Side chains at the interface of a minibinder and an M23 domain protein

The target is a peptidase M23 domain-containing protein from Pseudanabaenaceae. Its modelled binding site spans several strands and their neighbouring loops, mixing nonpolar, polar and positively charged residues.

Target sequence: MKIHLRFRLAVFVISLSYTCVAHVSAQVCPKEYYHPNLGNEHEEYPLTQRVASVRSDRTLNLAWAIPAEFTAIEPFIGKEYQLAQHEGIDFIHSNPLVNQVLVRSVADGTVMYVRHDCPQSNSFEPNSLHRDCGGDWGNHIVIRHPNGLFTRYAHLYPDSIQVKVGQRIPRGQVLGYMGNSGRSDTRHLHFELGVAIKINPCAPAQSFHYVYNPATYLQWDNTQ

The starting binder is a helical protein of 64 residues: VEKLLKKLKKMTIEELEDMMEGILEDIDALGNSKEDKEEKAELEEILELTFDEQVRKQNEEEAQ

In silico complex, binder last:
Amino acid sequence: MKIHLRFRLAVFVISLSYTCVAHVSAQVCPKEYYHPNLGNEHEEYPLTQRVASVRSDRTLNLAWAIPAEFTAIEPFIGKEYQLAQHEGIDFIHSNPLVNQVLVRSVADGTVMYVRHDCPQSNSFEPNSLHRDCGGDWGNHIVIRHPNGLFTRYAHLYPDSIQVKVGQRIPRGQVLGYMGNSGRSDTRHLHFELGVAIKINPCAPAQSFHYVYNPATYLQWDNTQ
Amino acid sequence: VEKLLKKLKKMTIEELEDMMEGILEDIDALGNSKEDKEEKAELEEILELTFDEQVRKQNEEEAQ
Repeated sequence: MKIHLRFRLAVFVISLSYTCVAHVSAQVCPKEYYHPNLGNEHEEYPLTQRVASVRSDRTLNLAWAIPAEFTAIEPFIGKEYQLAQHEGIDFIHSNPLVNQVLVRSVADGTVMYVRHDCPQSNSFEPNSLHRDCGGDWGNHIVIRHPNGLFTRYAHLYPDSIQVKVGQRIPRGQVLGYMGNSGRSDTRHLHFELGVAIKINPCAPAQSFHYVYNPATYLQWDNTQ
Repeated sequence: VEKLLKKLKKMTIEELEDMMEGILEDIDALGNSKEDKEEKAELEEILELTFDEQVRKQNEEEAQ
């Protein structure tokens, strides 16, 4: 009775996992989808039209997620709505002596994708371990926001990701630590803003269907 | 537009995904004639409405 009741309650009320020891949002995928050390395929959607044309009045505020100690070192390069040469913005922490640089969600959302098994060889030199891991993004997270925008937080430190697929998170949720996993030459955050039509958490990572220049759609807090 | 929105509200999230993928394939198949550009613009409007409905449904599911 007790075991069956708890299983039935856990199945029907996953949101009540907070009353149990174990969270029930664990990702369950066919074994053939787990490729932690094989890298992945780059799949890019054709950029045919702006999906966010009716969302021009929607913004994400980076001010609290991008502290004054973060410095943008590589801007977005290319055209929005098409394949960009650099699909996001790269940030570093201005003080390399900070060991654990927190990466936080820029807005409320739902975690749609997690890659967490990418290694790194070091933090401040070109990564020599499985640079194609996670589709070159290394350890990374994709979040869907209520306004239909998606964010990606890439190159995260091994074993630092603190969220799971399906988890609803508030703005400011710690996602993990800035790292050097994947195709990365020094500890930094690669941040993307875009739109995806379909996210399969059990398949190799995919590019956003459209990518946006985060600088034009995000607000910065310059008062820090 | 209202007739389309009523149809979209009856569709599941998966059906909306399939519809958007089909619209994108149709857009990619069009050329650059004046008629093709007009059809692309119409398809793009439908795509935006379809995406907005998907977002609305996803938000409803997450609020439960």

Every structure and effect reported here is computed, not measured. Each mutant is made from, and compared with, the template, meaning the best binder so far.

Does L47->F together with F51->Y reduce the binder's predicted hold on the target? No, the modelled hold becomes firmer, and this mutant becomes the template. On binder helix 3, L47 only grazes target V51, whereas F47 rests against target I197 and Y210 in a shifted pose. Binder Y51 keeps the contacts with target G148 and V195, trades R55 for R58, and adds a hydrogen bond to the G148 backbone. The larger ring, the new hydroxyl or both could be responsible.

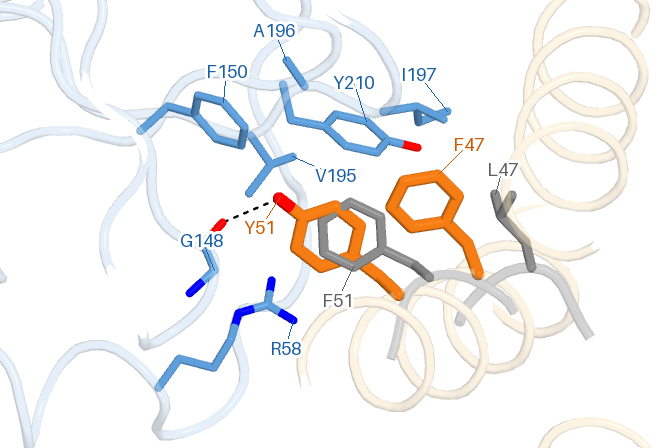
L47->F and F51->Y, with old side chains in gray, new ones in orange, and target residues including G148, V195, I197 and Y210 in blue. Throughout, dashed lines are the polar contacts of just the one model drawn; a bond that most other predictions lack is treated as absent in the text.

How does M20->W change predicted affinity? It lowers it sharply, so the template stays. M20, on binder helix 2, lies against target I197, but the mutant has no reliable pose. A rigid indole may not fit where flexible methionine does.

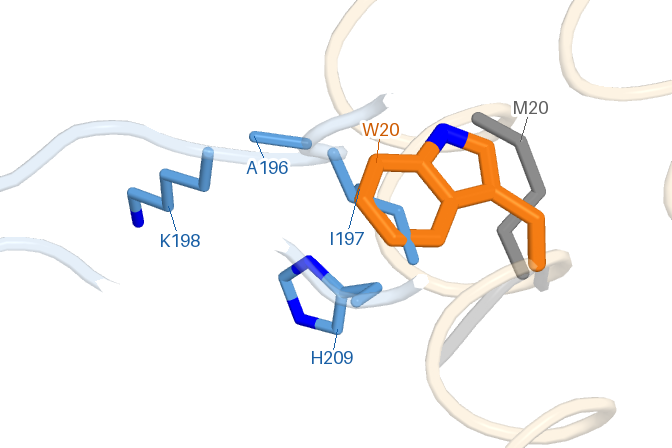
M20->W overlaid on the template's pose, near target A196, I197, K198 and H209.

Say the binder carries M20->R and E48->D: gain, loss, or no real change in predicted binding? A large loss, and neither is kept. In the template, M20 touches target I197, while E48 on helix 3 forms salt bridges with target R55 and R58. The mutant cannot be placed with confidence. A charge at a nonpolar contact and an acid with shorter reach could each contribute.

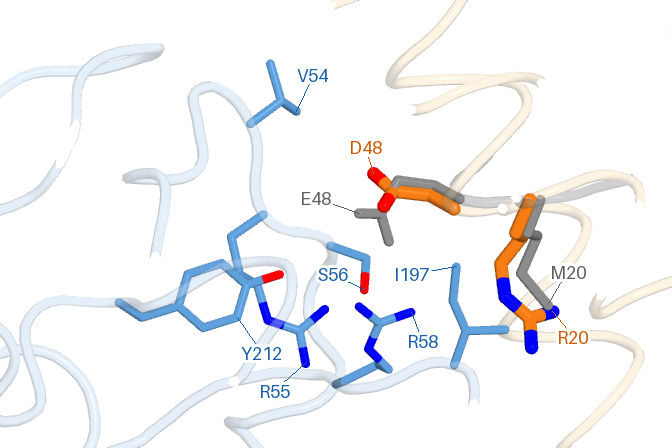
M20->R and E48->D overlaid on the template's pose, near target R55, R58 and I197.

How should E21->D rank against the template in predicted binding? Below it, so the glutamate stays. E21, on binder helix 2, only brushes target I197 and K198, and the mutant's placement is uncertain. Such light contacts do not explain the drop.

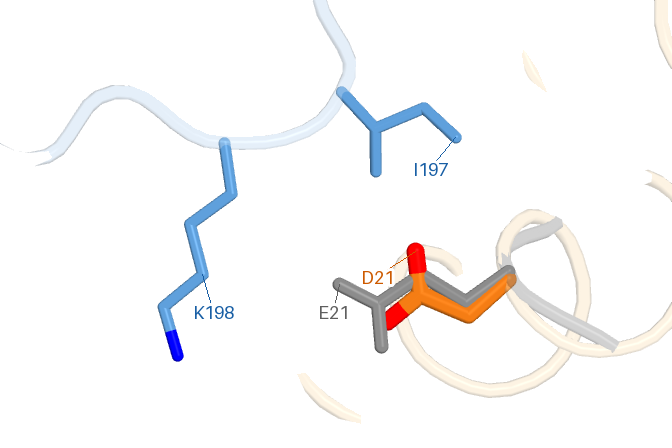
E21->D overlaid on the template's pose, beside target I197 and K198.

Would F47->W be expected to make binding worse or better? Much worse, and the template is unchanged. Binder F47 sits against target I197 and Y210, while no dependable pose emerges with tryptophan. The space may suit a single ring but not a fused pair.

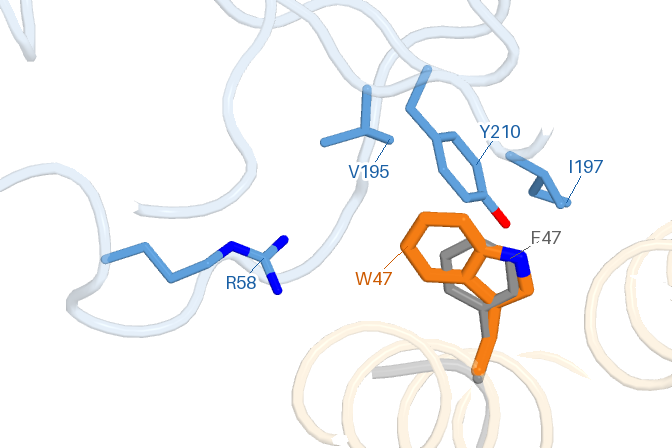
F47->W overlaid on the template's pose, near target V195, I197 and Y210.

Does Q58->W retain, exceed, or fall short of the template's predicted binding? It far exceeds it and becomes the template. Late in binder helix 3, Q58 leans on target R144, and W58 reaches both R144 and target F150. The broad indole plausibly suits this pairing of a cation and an aromatic ring. The pose also shifts, so that binder Q54 hydrogen bonds to the backbone of target I197 and binder V55 meets target N147.

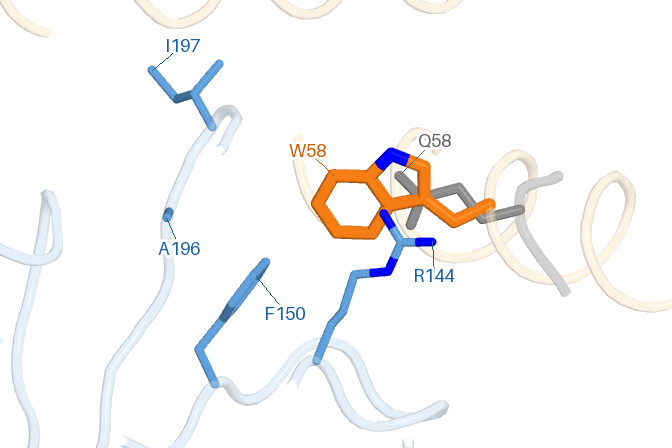
Q58->W with target R144, F150, A196 and I197.

Does V55->L weaken the modelled hold on the target? Yes, greatly, so valine stays. V55, on binder helix 3, nestles against target N147 and G148. Leucine keeps these contacts and adds target P146, but the pose moves and binder Q54 loses its backbone hydrogen bond. The longer side chain may push the helix out of position.

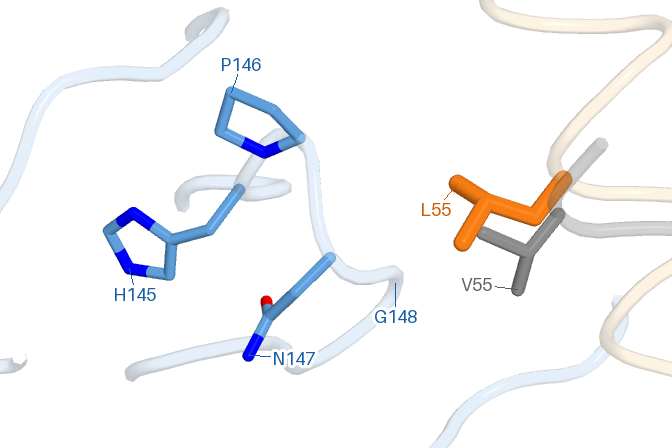
V55->L beside target H145, P146, N147 and G148.

How do Q54->K and W58->Q together change predicted affinity? They lower it steeply, and neither is carried forward. The mutations replace binder Q54, which bonds to the backbone of target I197, and remove the ring lying on target R144 and F150. No trustworthy pose results. The earlier comparison at position 58 suggests that losing tryptophan matters, but the lysine's share is unknown.

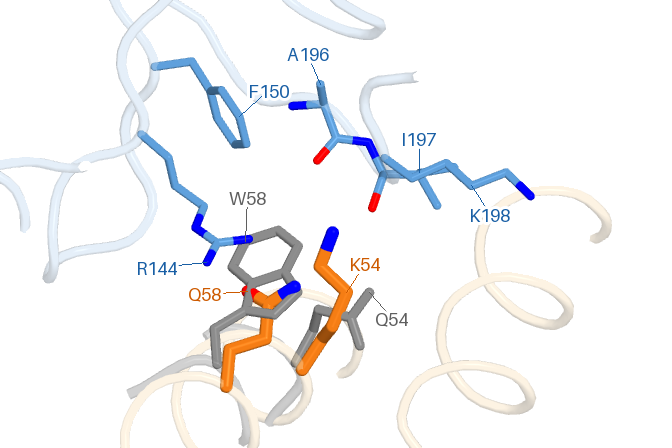
Q54->K and W58->Q overlaid on the template's pose, near target R144, F150 and I197.

Suppose Y51->I is introduced: is a gain, a loss, or no real change in binding predicted? A large loss, so tyrosine remains. Isoleucine still touches target R58 and V195, but it cannot make tyrosine's hydrogen bonds to the backbone of target G148 and A196. In the altered pose, binder Q54 and N59 also lose their bonds to the target backbone. A new salt bridge from binder D18 to target K198 apparently cannot compensate.

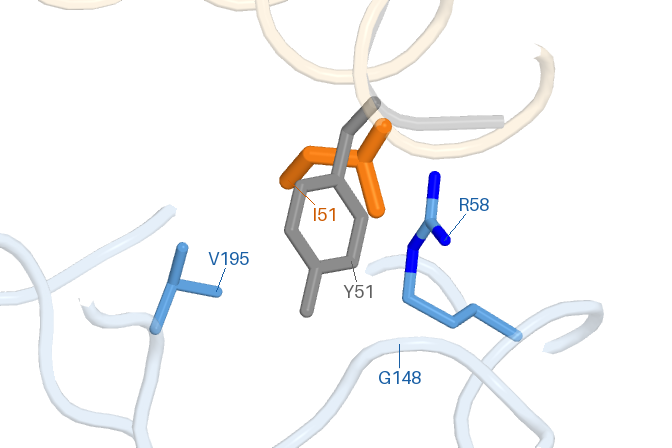
Y51->I with target R58, G148 and V195, the template overlaid on the mutant's pose.

Where should L24->G rank in predicted binding? Below the template, which stays. L24, on binder helix 2, presses against target H209 and Y210, whereas glycine only skims target R50 in a shifted pose. Lost nonpolar contact and glycine's poor helix propensity are both plausible causes.

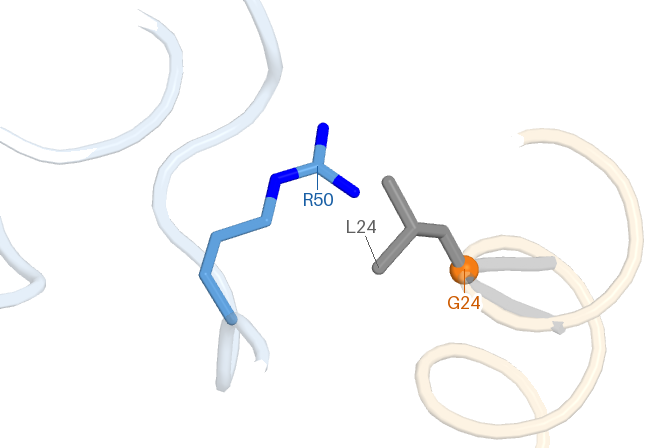
L24->G with target R50, the template overlaid on the mutant's pose.

Would Q54->Y make predicted binding worse or better? Far worse, so glutamine is kept. The hydrogen bond from binder Q54 to the backbone of target I197 gives way to glancing contact with target I197 and K198. The pose changes, and binder V55 leaves target N147. The ring probably cannot put its polar group where the amide sits.

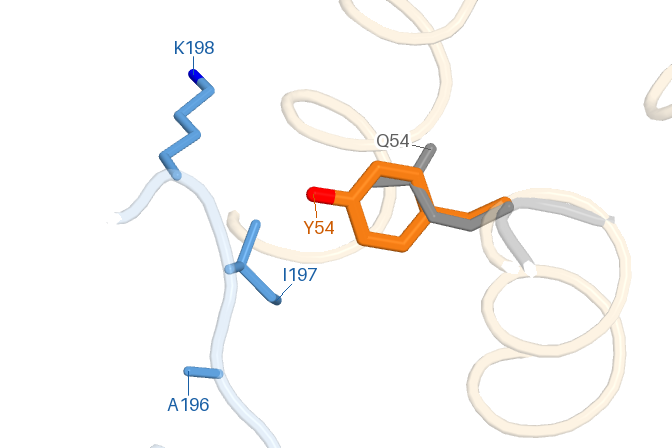
Q54->Y with target A196, I197 and K198, the template overlaid on the mutant's pose.

Does N59->F match, exceed, or fall short of the template's computed binding? It falls far short and is set aside. N59, near the end of binder helix 3, touches target P146 and hydrogen bonds to its backbone. A phenyl ring cannot supply that bond, which may be why the mutant finds no convincing pose.

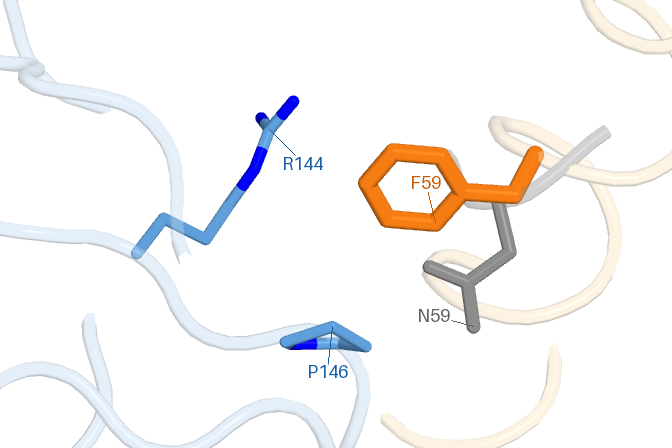
N59->F overlaid on the template's pose, near target R144 and P146.

Does E48->F loosen the binder's predicted hold? No, the modelled hold tightens, and this mutant becomes the template. Binder position 48 gives up a salt bridge with target R58 and, as the pose adjusts, settles against target V195 and Y210. Covering this nonpolar surface seems to be worth more than the charge pair.

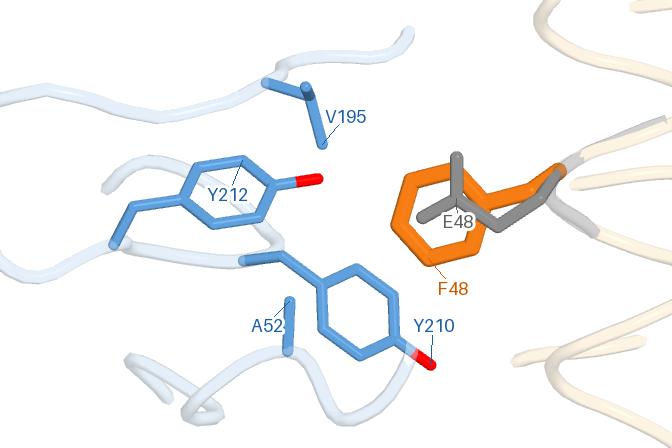
E48->F with target A52, V195, Y210 and Y212, the previous template overlaid on the mutant's pose.

What does E39->V do to predicted affinity? It leaves it about the same, and the template stands. Although the pose shifts, neither side chain at this binder helix 3 position has lasting contact with the target, which probably explains the tolerance.

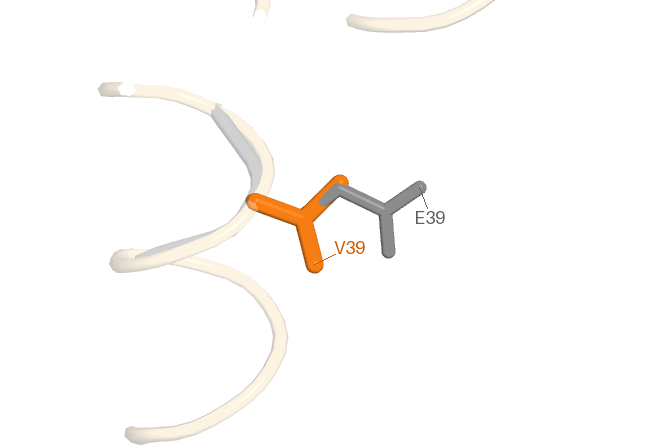
E39->V with no target residue close enough to draw, the template overlaid on the mutant's pose.

Say V55->N goes into the binder: gain, loss, or no real change in expected binding? A loss, so valine stays. Asparagine keeps the contact with target G148 and adds hydrogen bonds to target R144 and the P146 backbone. Yet the pose moves and binder Q54 loses its bond to target I197, just as with leucine. Compact valine may be what allows that bond to form.

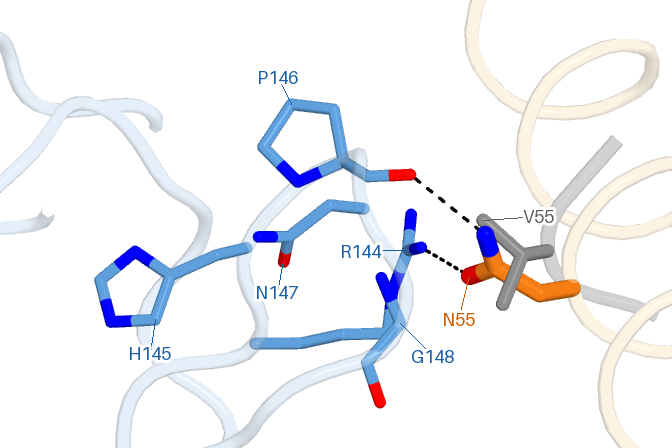
V55->N beside target R144, P146 and G148.

How should the mutant with K7->Y and E39->I rank in predicted binding? About level with the template, which is retained. Neither position 7 on binder helix 1 nor position 39 engages the target consistently before or after mutation, though the pose shifts.

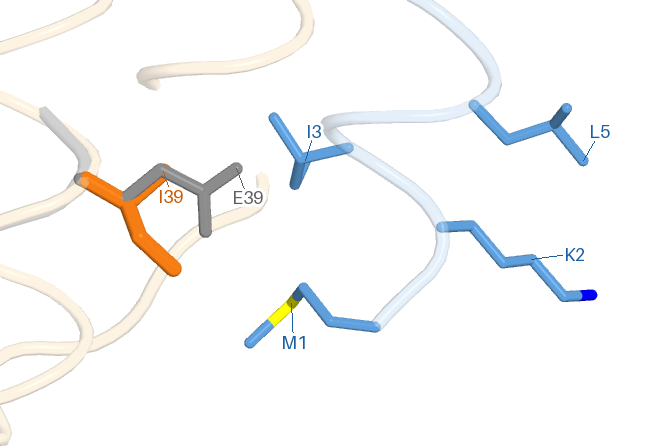
E39->I with target M1, K2, I3 and L5.

Would D18->V with Y51->V make modelled binding worse or better? Much worse, and neither is adopted. In the template, D18 on helix 2 touches target L16, while Y51 contacts target G148 and V195 and bonds to the backbone of G148 and A196. The mutant has no reliable placement. Losing tyrosine is a likely cause, given the isoleucine result, but the mutations are not separated here.

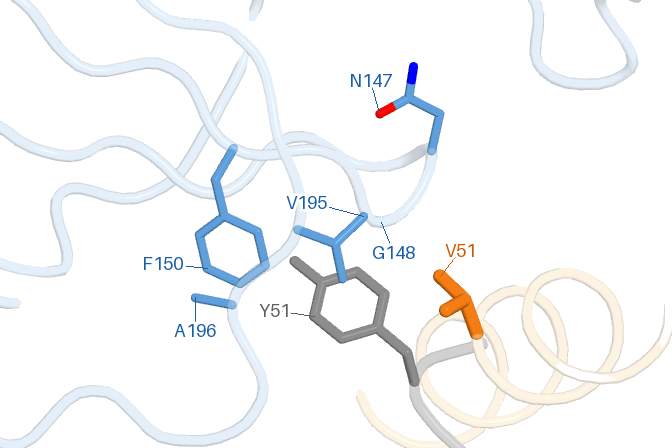
Y51->V with target G148, F150, V195 and A196.

The best design overall carries L47->F, E48->F, F51->Y and Q58->W. It ranks far above the start in predicted binding, and its interface is modelled with confidence.

Final sequence: VEKLLKKLKKMTIEELEDMMEGILEDIDALGNSKEDKEEKAELEEIFFLTYDEQVRKWNEEEAQ

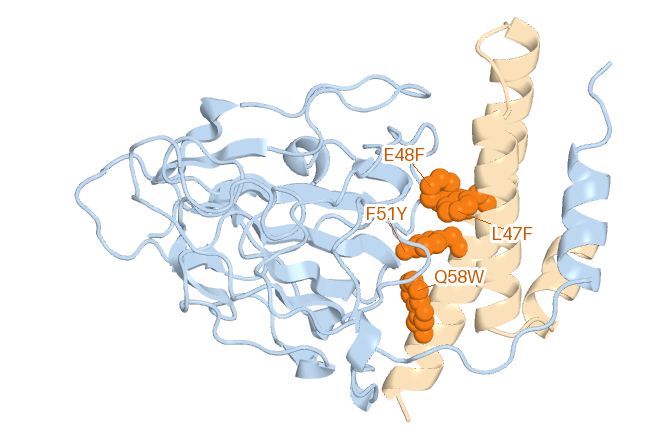
The final complex, with the target in pale blue, the binder in pale orange, and side chains that differ from the start as orange spheres.

Against this target, the predictions favor an aromatic face on binder helix 3. Phenylalanines at 47 and 48 together cover target V195, I197 and Y210, tyrosine at 51 bonds to the target backbone, and tryptophan at 58 lies on target R144 and F150. Around these, they favor amides at 54 and 59 for backbone hydrogen bonds and a compact valine at 55. On binder helix 2, they favor nonpolar M20 and L24, and glutamate over aspartate at 21.

The substitutions tried at binder positions 7 and 39 matter little. The predictions disfavor tryptophan at 20 or 47, glycine at 24, branched aliphatic residues at 51, leucine or asparagine at 55, and aromatic rings in place of the amides at 54 and 59.